# A nanobody interface with a bacterial STAS domain protein

The target is a STAS domain-containing protein from Gammaproteobacteria, possibly a single domain of it. The site consists mainly of strands and loops, with a helix at its edge.

Target sequence: MLEIKQNGAVLQFVGELNCHTVVAHWPFKLLATMPKQAVFDLGGLLHVDTAGLAWLIQQLAKAQQLGISLKFQQMPEQLRSLANVSDVLALLPTD

Starting binder, a 113-residue nanobody: DVQLVESGGGLVQPGGSLRLSCAASESIAGINSLAWYRQGPGEQRELVAVILRGGNTKYADSVKGRFTISRDNAKNMVYLLMSNLRPEDTAVYYCNRGYERPWGQGTQVTVSS

Computed backbone of the complex, before any changes:
């Protein structure tokens, strides 16, 4: 189960972001409709695997192509650890 | 780390109600996401309900409108109120904070006529 709720410029992620749930959001059409400054609120995530992390990084690349400034908020510590061991933590746009 | 212990399961008739409890060994006030999962016979564990620190909730479509998750930070408790139970709700129910934290023993819910 994964839900992504839009509240203005903020997308709130709730549930699990993994190889099973990302397929429903490929391509992620909602991103193209976001304001020029957008935020992913990740505090509602219970689990992220490497497919979920790859999907997040792809959204960063897509946002850059669209001229959207994308930030992540409330990143769970376990996601930070996954990003670190995957050598991509420095790429993530956190506070 | 925090231990979560589930209770309140039992045998109930279809259409019945149960309230599951999840007792935490430490304060849950700082835990953003708390959830109930369930695993039916021969099935994978599935996410049923989530509650965030700010009170926002999300439910699986199969239980939406019938189940209510709540949290009591003062008592370090998470609850799942289950109403209008169906045979398909038969499962072991688990409380967890996610991110591959250890699972408890769960609490069995059996819905049978």
């Amino acid at each position: 189960m994964l839900e992504i709720k839009q509240n203005g410029a903020v997308l709130q992620f709730v549930g699990e972001l993994n190889c099973h749930t990302v397929v429903a959001h490929w391509p992620f059409k909602l991103l193209a409709t976001m304001p020029k400054q957008a935020v992913f609120d990740l505090g509602g995530l219970l689990h992220v695997d490497t497919a979920g992390l790859a999907w997040l990084i792809q959204q960063l690349a897509k946002a850059q192509q669209l001229g959207i400034s994308l930030k992540f908020q409330q990143m769970p510590e376990q996601l930070r650890s996954l990003a670190n061991v995957s050598d991509v933590l420095a790429l993530l746009p956190t506070d | 780390d925090v231990q979560l212990v589930e209770s309140g399961g039992g045998l109930v008739q279809p259409g019945g109600s149960l309230r599951l409890s999840c007792a935490a060994s430490e304060s849950i006030a700082g835990i953003n996401s708390l959830a109930w999962y369930r695993q039916g016979p021969g099935e994978q564990r599935e996410l049923v309900a989530v509650i965030l620190r700010g009170g926002n909730t999300k439910y699986a479509d199969s239980v939406k409108g019938r189940f209510t998750i709540s949290r009591d930070n003062a008592k370090n408790m998470v609850y799942l109120l289950m109403s209008n139970l169906r045979p398909e709700d038969t499962a072991v129910y688990y409380c967890n904070r996610g991110y591959e934290r250890p699972w408890g023993q769960g609490t069995q819910v059996t819905v049978s006529s």

All structures and binding outcomes here are computed, not measured. Numbering runs sequentially along each chain and follows no antibody scheme. Each step changes the binder and is compared with the working design, the best so far.

At the start, binder S33, A35, L47 and V50 surround target L46, whose backbone hydrogen-bonds to that of binder Y99. Binder N32 hydrogen-bonds to the target G43 backbone and binder Y37 to target E16, while binder K58 forms a salt bridge with target E3.

## The rim near target M1 and H47

Step 1 changes Y to W at position 59 in CDR2 and E to Q at position 100 in CDR3. The old residues graze target M1 and H47, respectively. Should this pair be adopted, the target is predicted to be held more weakly, so it is dropped. The model cannot place the variant reliably, and such faint original contacts do not explain the loss.

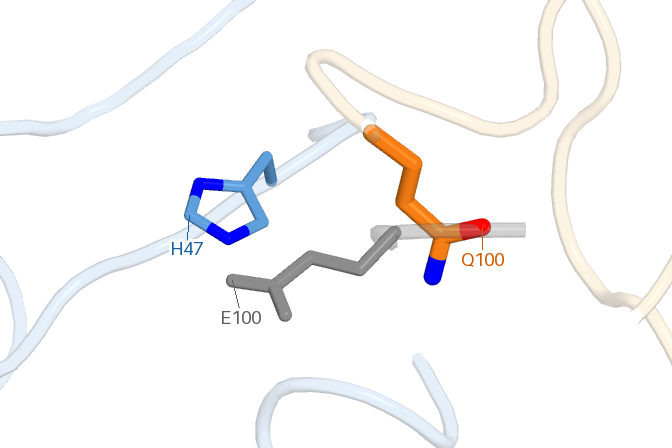
E to Q at position 100 beside target H47, with the old side chain gray, the new one orange and target residues blue. Dashes in these pictures mark polar contacts in a single prediction; some don't hold up in repeat predictions, and the text doesn't count them.

Step 2 changes Y to R at position 59, where tyrosine brushes target M1. Introduce this arginine and the result is essentially no shift in predicted binding. It also only brushes M1, suggesting that this side chain contributes little. Binder S33 and L52 gain contacts with target G44 and Q12, respectively, but the starting sequence remains the working design.

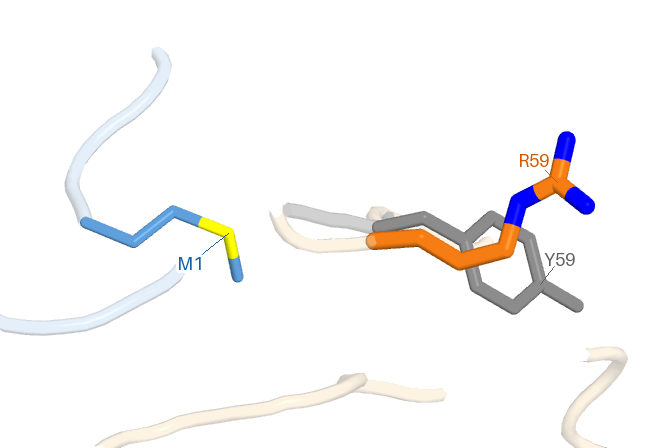
Y to R at position 59 beside target M1.

## The patch around target V14, G44 and L46

Step 3 changes S to A at position 33 in CDR1, where serine rests against target L46. From what the model says, this likely enhances binding, and it enters the working design. Alanine contacts both G44 and L46 of the target, although binder K58 loses touch with target V14. Removing the hydroxyl probably spares the cost of burying a polar group against leucine.

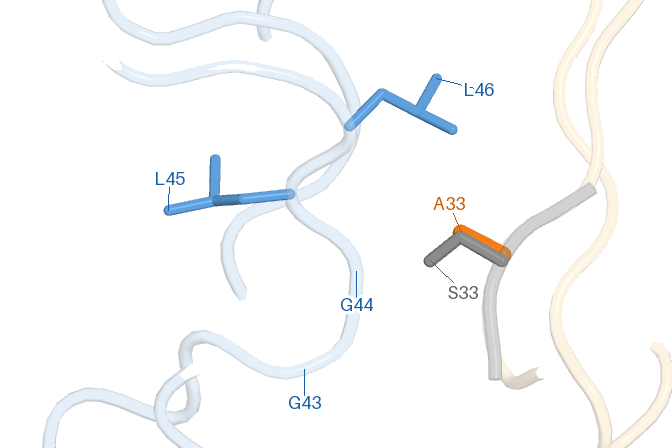
S to A at position 33 with target G43, G44, L45 and L46.

Step 4 changes V to S at position 50 in CDR2, where valine lies against target V14 and L46. The computed verdict is strongly unfavorable, and valine stays. No dependable bound arrangement emerges. The smaller, polar serine presumably leaves these hydrophobic target side chains poorly covered.

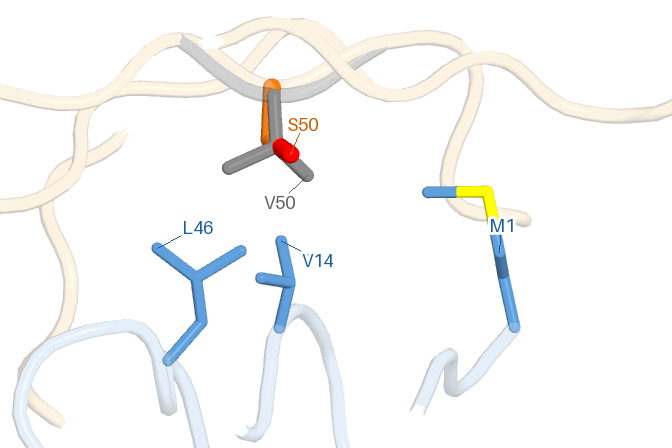
V to S at position 50, laid onto the earlier design's pose, with target M1, V14 and L46.

Step 5 changes G to Q at position 98 and R to T at position 101, both in CDR3. The old residues lightly contact target L46 and Q78, respectively. The modelled outcome for target engagement is a loss, and neither is kept. The variant's placement is uncertain, and the effects of the two changes cannot be separated.

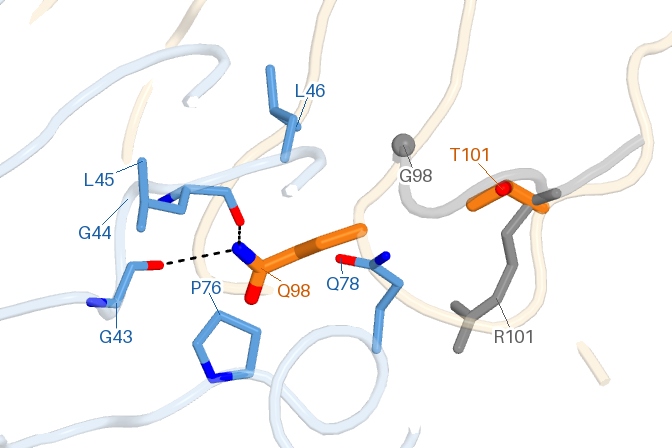
G to Q at position 98 and R to T at position 101 with target G43 to L46, P76 and Q78.

Step 6 changes L to F at position 52 in CDR2, where leucine sits against target V14. This variant is expected to bind far less tightly than the working design and is set aside. The model settles on no clear complex. A larger, rigid ring may not fit where leucine does, even though both are hydrophobic.

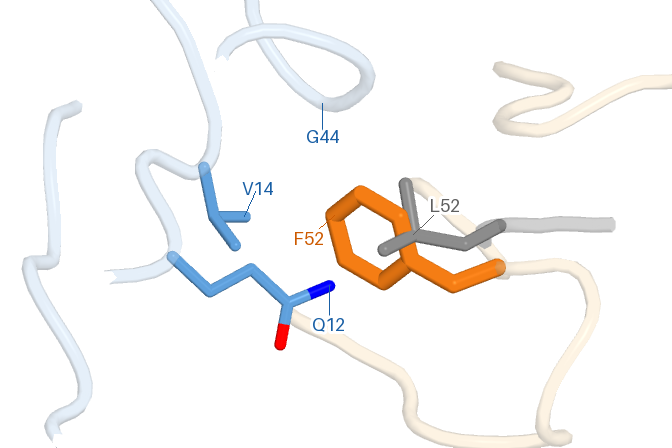
L to F at position 52 with target Q12, V14 and G44.

Step 7 changes G to H at position 98, where glycine just reaches target L46. Should histidine be adopted, the target is predicted to be held much more weakly, so glycine stays. The new contacts cannot be assigned reliably. Histidine, and perhaps the earlier glutamine, may extend too far into the space beside the target's L46 loop.

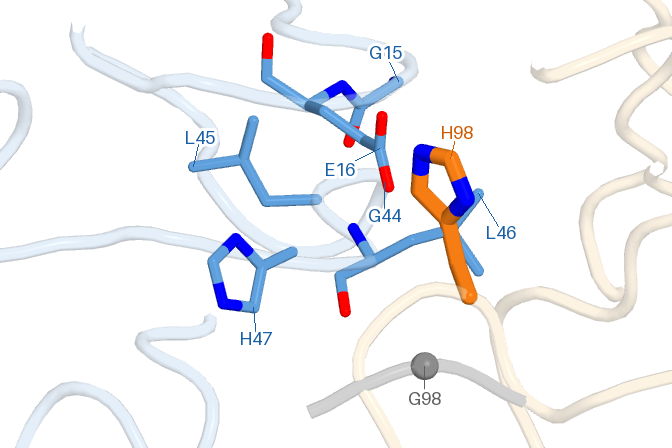
G to H at position 98, laid onto the earlier design's pose, with target E16, L46 and H47.

## CDR3 and the neighboring loops

Step 8 changes Y to F at position 99. Tyrosine contacts target L45, L46, H47, P76 and Q78, with hydrogen bonds from its backbone to L46 and Q78. Introduce phenylalanine and predicted binding hardly shifts, so tyrosine is retained. The ring keeps those neighbors and adds target V48, while the bond to L46 persists and that to Q78 disappears. Binder K58 also regains target V14. The hydroxyl appears dispensable.

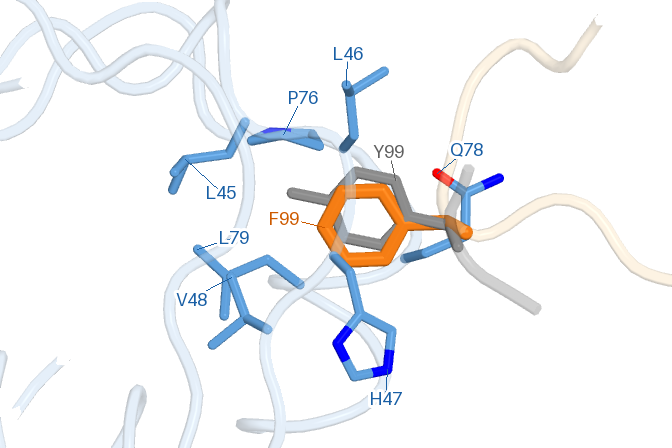
Y to F at position 99 with target L45 to V48, P76 and Q78.

Step 9 changes R to W at position 97 and G to T at position 98, both marginal neighbors of target L46. According to the model, the pair likely has little effect on binding, and it is not carried forward. Both new residues only skim L46, threonine also skims target Q78, and binder K58 again meets target V14. Position 98 thus seems to tolerate a short side chain, at least alongside W97.

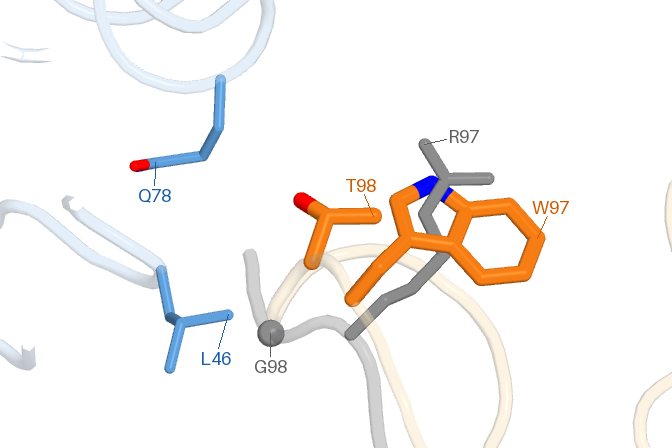
R to W at position 97 and G to T at position 98 with target L46 and Q78.

Step 10 changes V to K at position 50 and N to Y at position 56, both in CDR2. Valine covers target V14 and L46, while asparagine grazes target Q12. The prediction is strongly unfavorable, and both are discarded. No trustworthy complex results. A charge in the hydrophobic patch is a plausible cause, consistent with the serine result, but tyrosine may contribute.

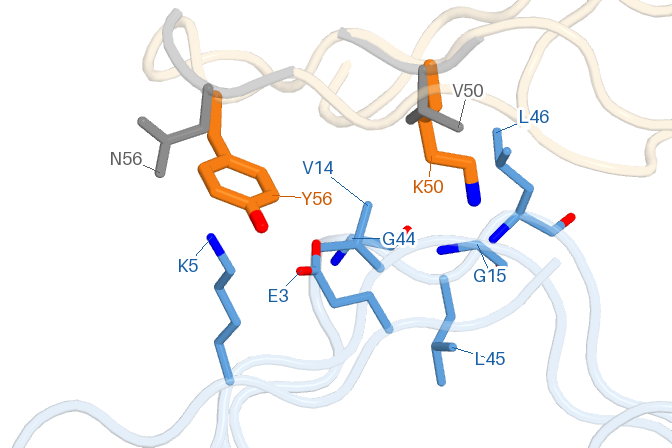
V to K at position 50 and N to Y at position 56, laid onto the earlier design's pose, with target E3, K5, V14 and L46.

Step 11 changes Y to A at position 99 and R to P at position 101. Tyrosine spans target L45 to H47, P76 and Q78, whereas arginine only brushes Q78. The computed outcome for engagement is a loss, leaving the working design as it is. The bound geometry is unresolved. Alanine removes a broad contact surface and proline restricts the backbone, so either could be responsible.

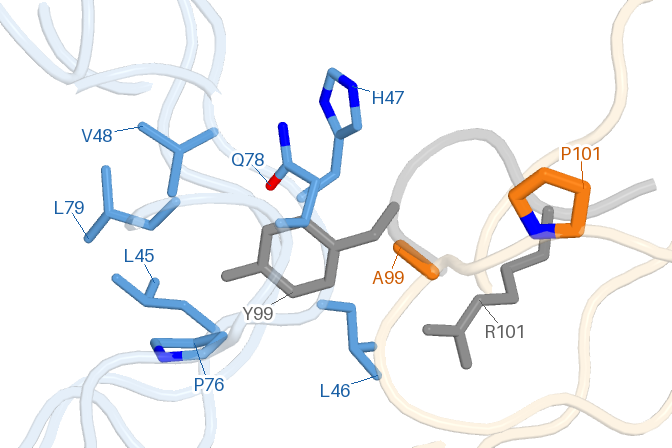
Y to A at position 99 and R to P at position 101 with target L46, H47, P76 and Q78.

## The target's G43 loop and the periphery

Step 12 changes A to G at position 33 and R to K at position 53 in CDR2. Alanine nestles against target G44 and L46, and arginine just reaches target Q74. The variant is expected to bind less tightly than the working design and is dropped. Glycine only skims target G43 and L46, lysine finds no lasting partner, and binder L52 loses target V14. The missing methyl group may loosen the fit, though its effect is not isolated.

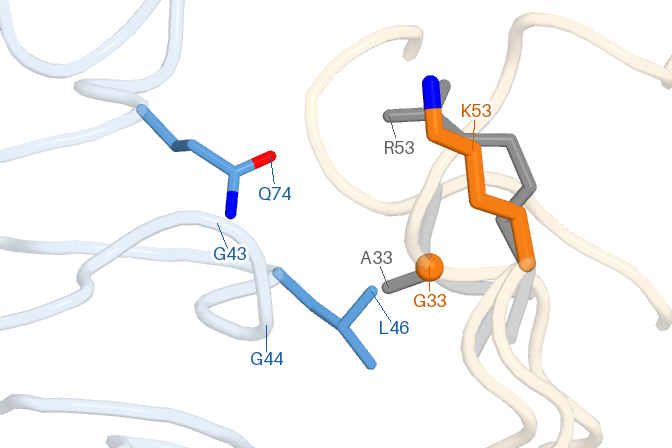
A to G at position 33 and R to K at position 53 with target G43, G44, L46 and Q74.

Step 13 changes N to Q at position 56 and E to N at position 100. Asparagine lightly touches target Q12, as glutamate does target H47 and Q78. Should both be adopted, the target is predicted to be held about equally tightly, so neither is kept. Binder Q56 still grazes Q12, binder N100 has no persistent contact, and binder L52 gains target G44. Neither old side chain appears essential here.

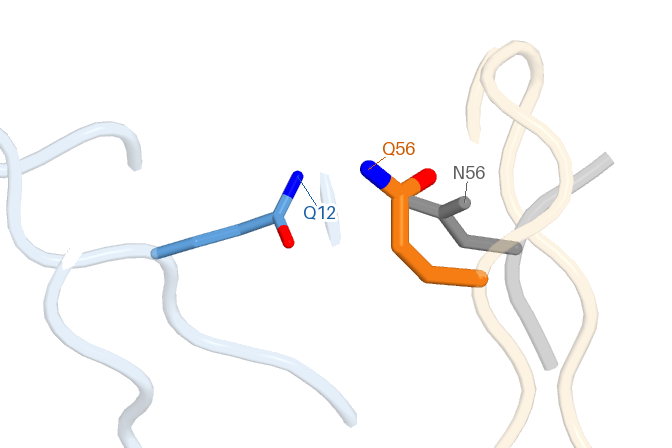
N to Q at position 56 beside target Q12.

Step 14 changes A to Y at position 33 and R to Y at position 101. Alanine adjoins target G44 and L46, and arginine brushes target Q78. Introduce these tyrosines and the result is a steep decline in modelled binding, so both are rejected. The variant cannot be positioned with confidence. Crowding at position 33 seems likely, although position 101 may share the blame.

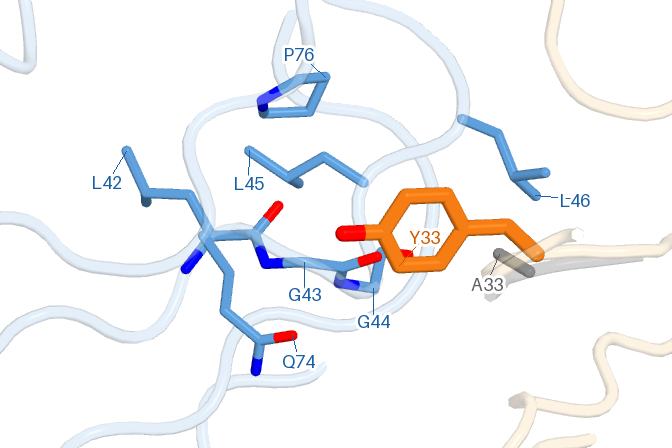
A to Y at position 33, laid onto the earlier design's pose, with target L42 to L46.

## Polar surfaces at target E3, E16 and H47

Step 15 changes K to S at position 58 in CDR2 and R to V at position 97. In the working design, lysine lies against target M1 and E3, and arginine grazes target L46. From what the model says, the pair likely enhances binding greatly, and both are carried forward.

Serine hydrogen-bonds to target E3 and fits against E3 and V14, while the binder T57 backbone gains a hydrogen bond to target K5. Valine remains marginal to L46. A shorter residue at position 58 may let CDR2 approach the target strands, but neither change is tested alone.

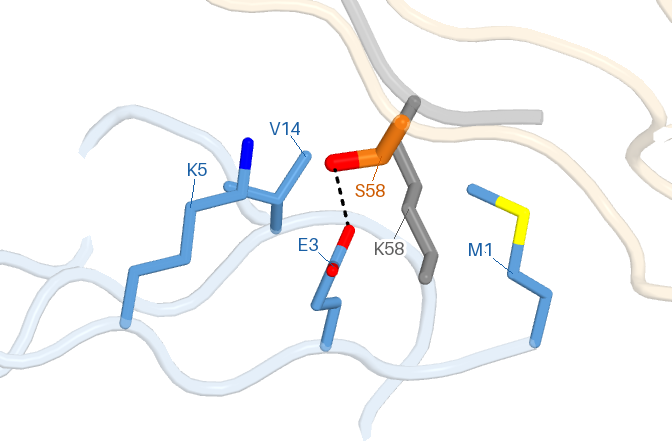
K to S at position 58 with target M1, E3, K5 and V14.

Step 16 changes Y to R at position 99, where tyrosine now contacts target L46, H47 and Q78. The computed verdict is favorable, and arginine joins the working design. It preserves the backbone hydrogen bond with L46 and the H47 contact, and adds a salt bridge with target E16. Binder E100 also settles against H47 and hydrogen-bonds to it. Charge pairing probably outweighs the loss of the ring.

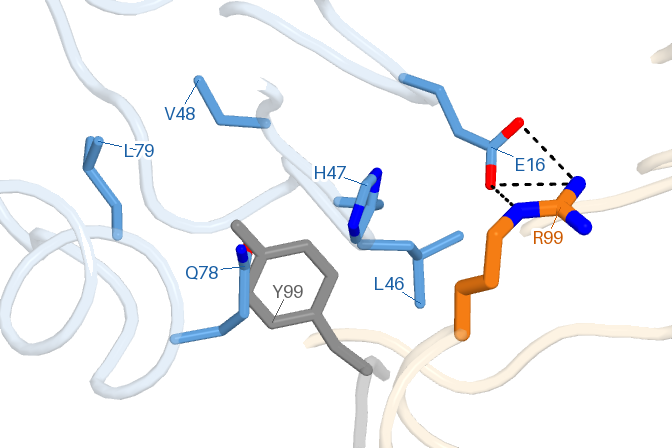
Y to R at position 99 with target E16, L46, H47 and Q78.

Step 17 changes V to R at position 97, restoring the original residue, and E to L at position 100. Valine skims target L46, while glutamate contacts target H47 and Q78 and hydrogen-bonds to H47. The predicted outcome for engagement is an improvement, and both are kept. Leucine lies against H47 and Q78 without that bond, binder R97 stays marginal, and binder Y37 and R99 gain close contact with target E16. A nonpolar residue may be easier to bury here, or the added net positive charge may suit E16, but the changes are not separated.

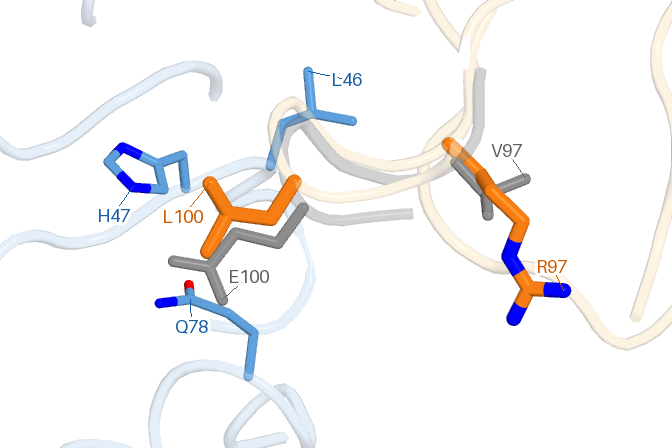
V to R at position 97 and E to L at position 100 with target L46, H47 and Q78.

## The interface as a whole

The design from step 17 is the best overall and is predicted to bind far better than the start. It carries S to A at position 33, K to S at position 58, Y to R at position 99 and E to L at position 100. Its interface is modelled with confidence, although real binding is untested.

Final sequence: DVQLVESGGGLVQPGGSLRLSCAASESIAGINALAWYRQGPGEQRELVAVILRGGNTSYADSVKGRFTISRDNAKNMVYLLMSNLRPEDTAVYYCNRGRLRPWGQGTQVTVSS

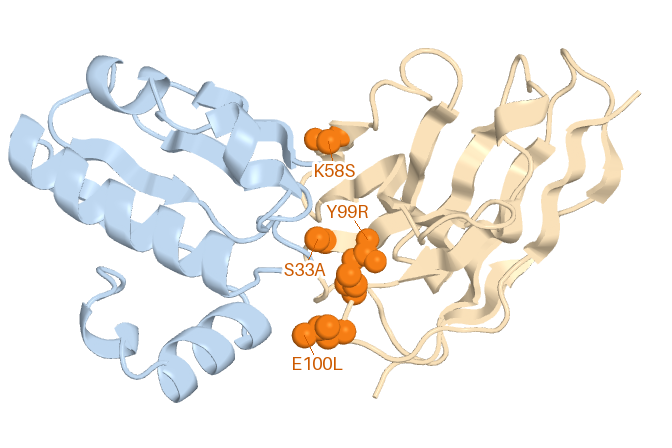
The final complex, with the target pale blue, the binder pale orange and side chains that differ from the start as orange spheres.

The predictions favor a closely fitted nonpolar center, with binder A33, A35, L47, V50 and L52 covering target V14, G44 and L46. Around it they favor hydrogen bonds from binder N32 to the target G43 backbone, Y37 to target E16, N56 to target Q12, and the T57 backbone to target K5, with a small polar residue at position 58 reaching target E3 and K5. In CDR3 they favor arginine at position 99, paired with target E16 and bonded backbone to backbone with target L46, and leucine at position 100, as tested alongside R97.

The predictions argue against polar or charged residues at binder position 50, phenylalanine at 52 and histidine at 98. Less certainly, because the evidence comes from paired changes, they also discourage glycine or a large ring at 33, glutamine at 98 and alanine at 99.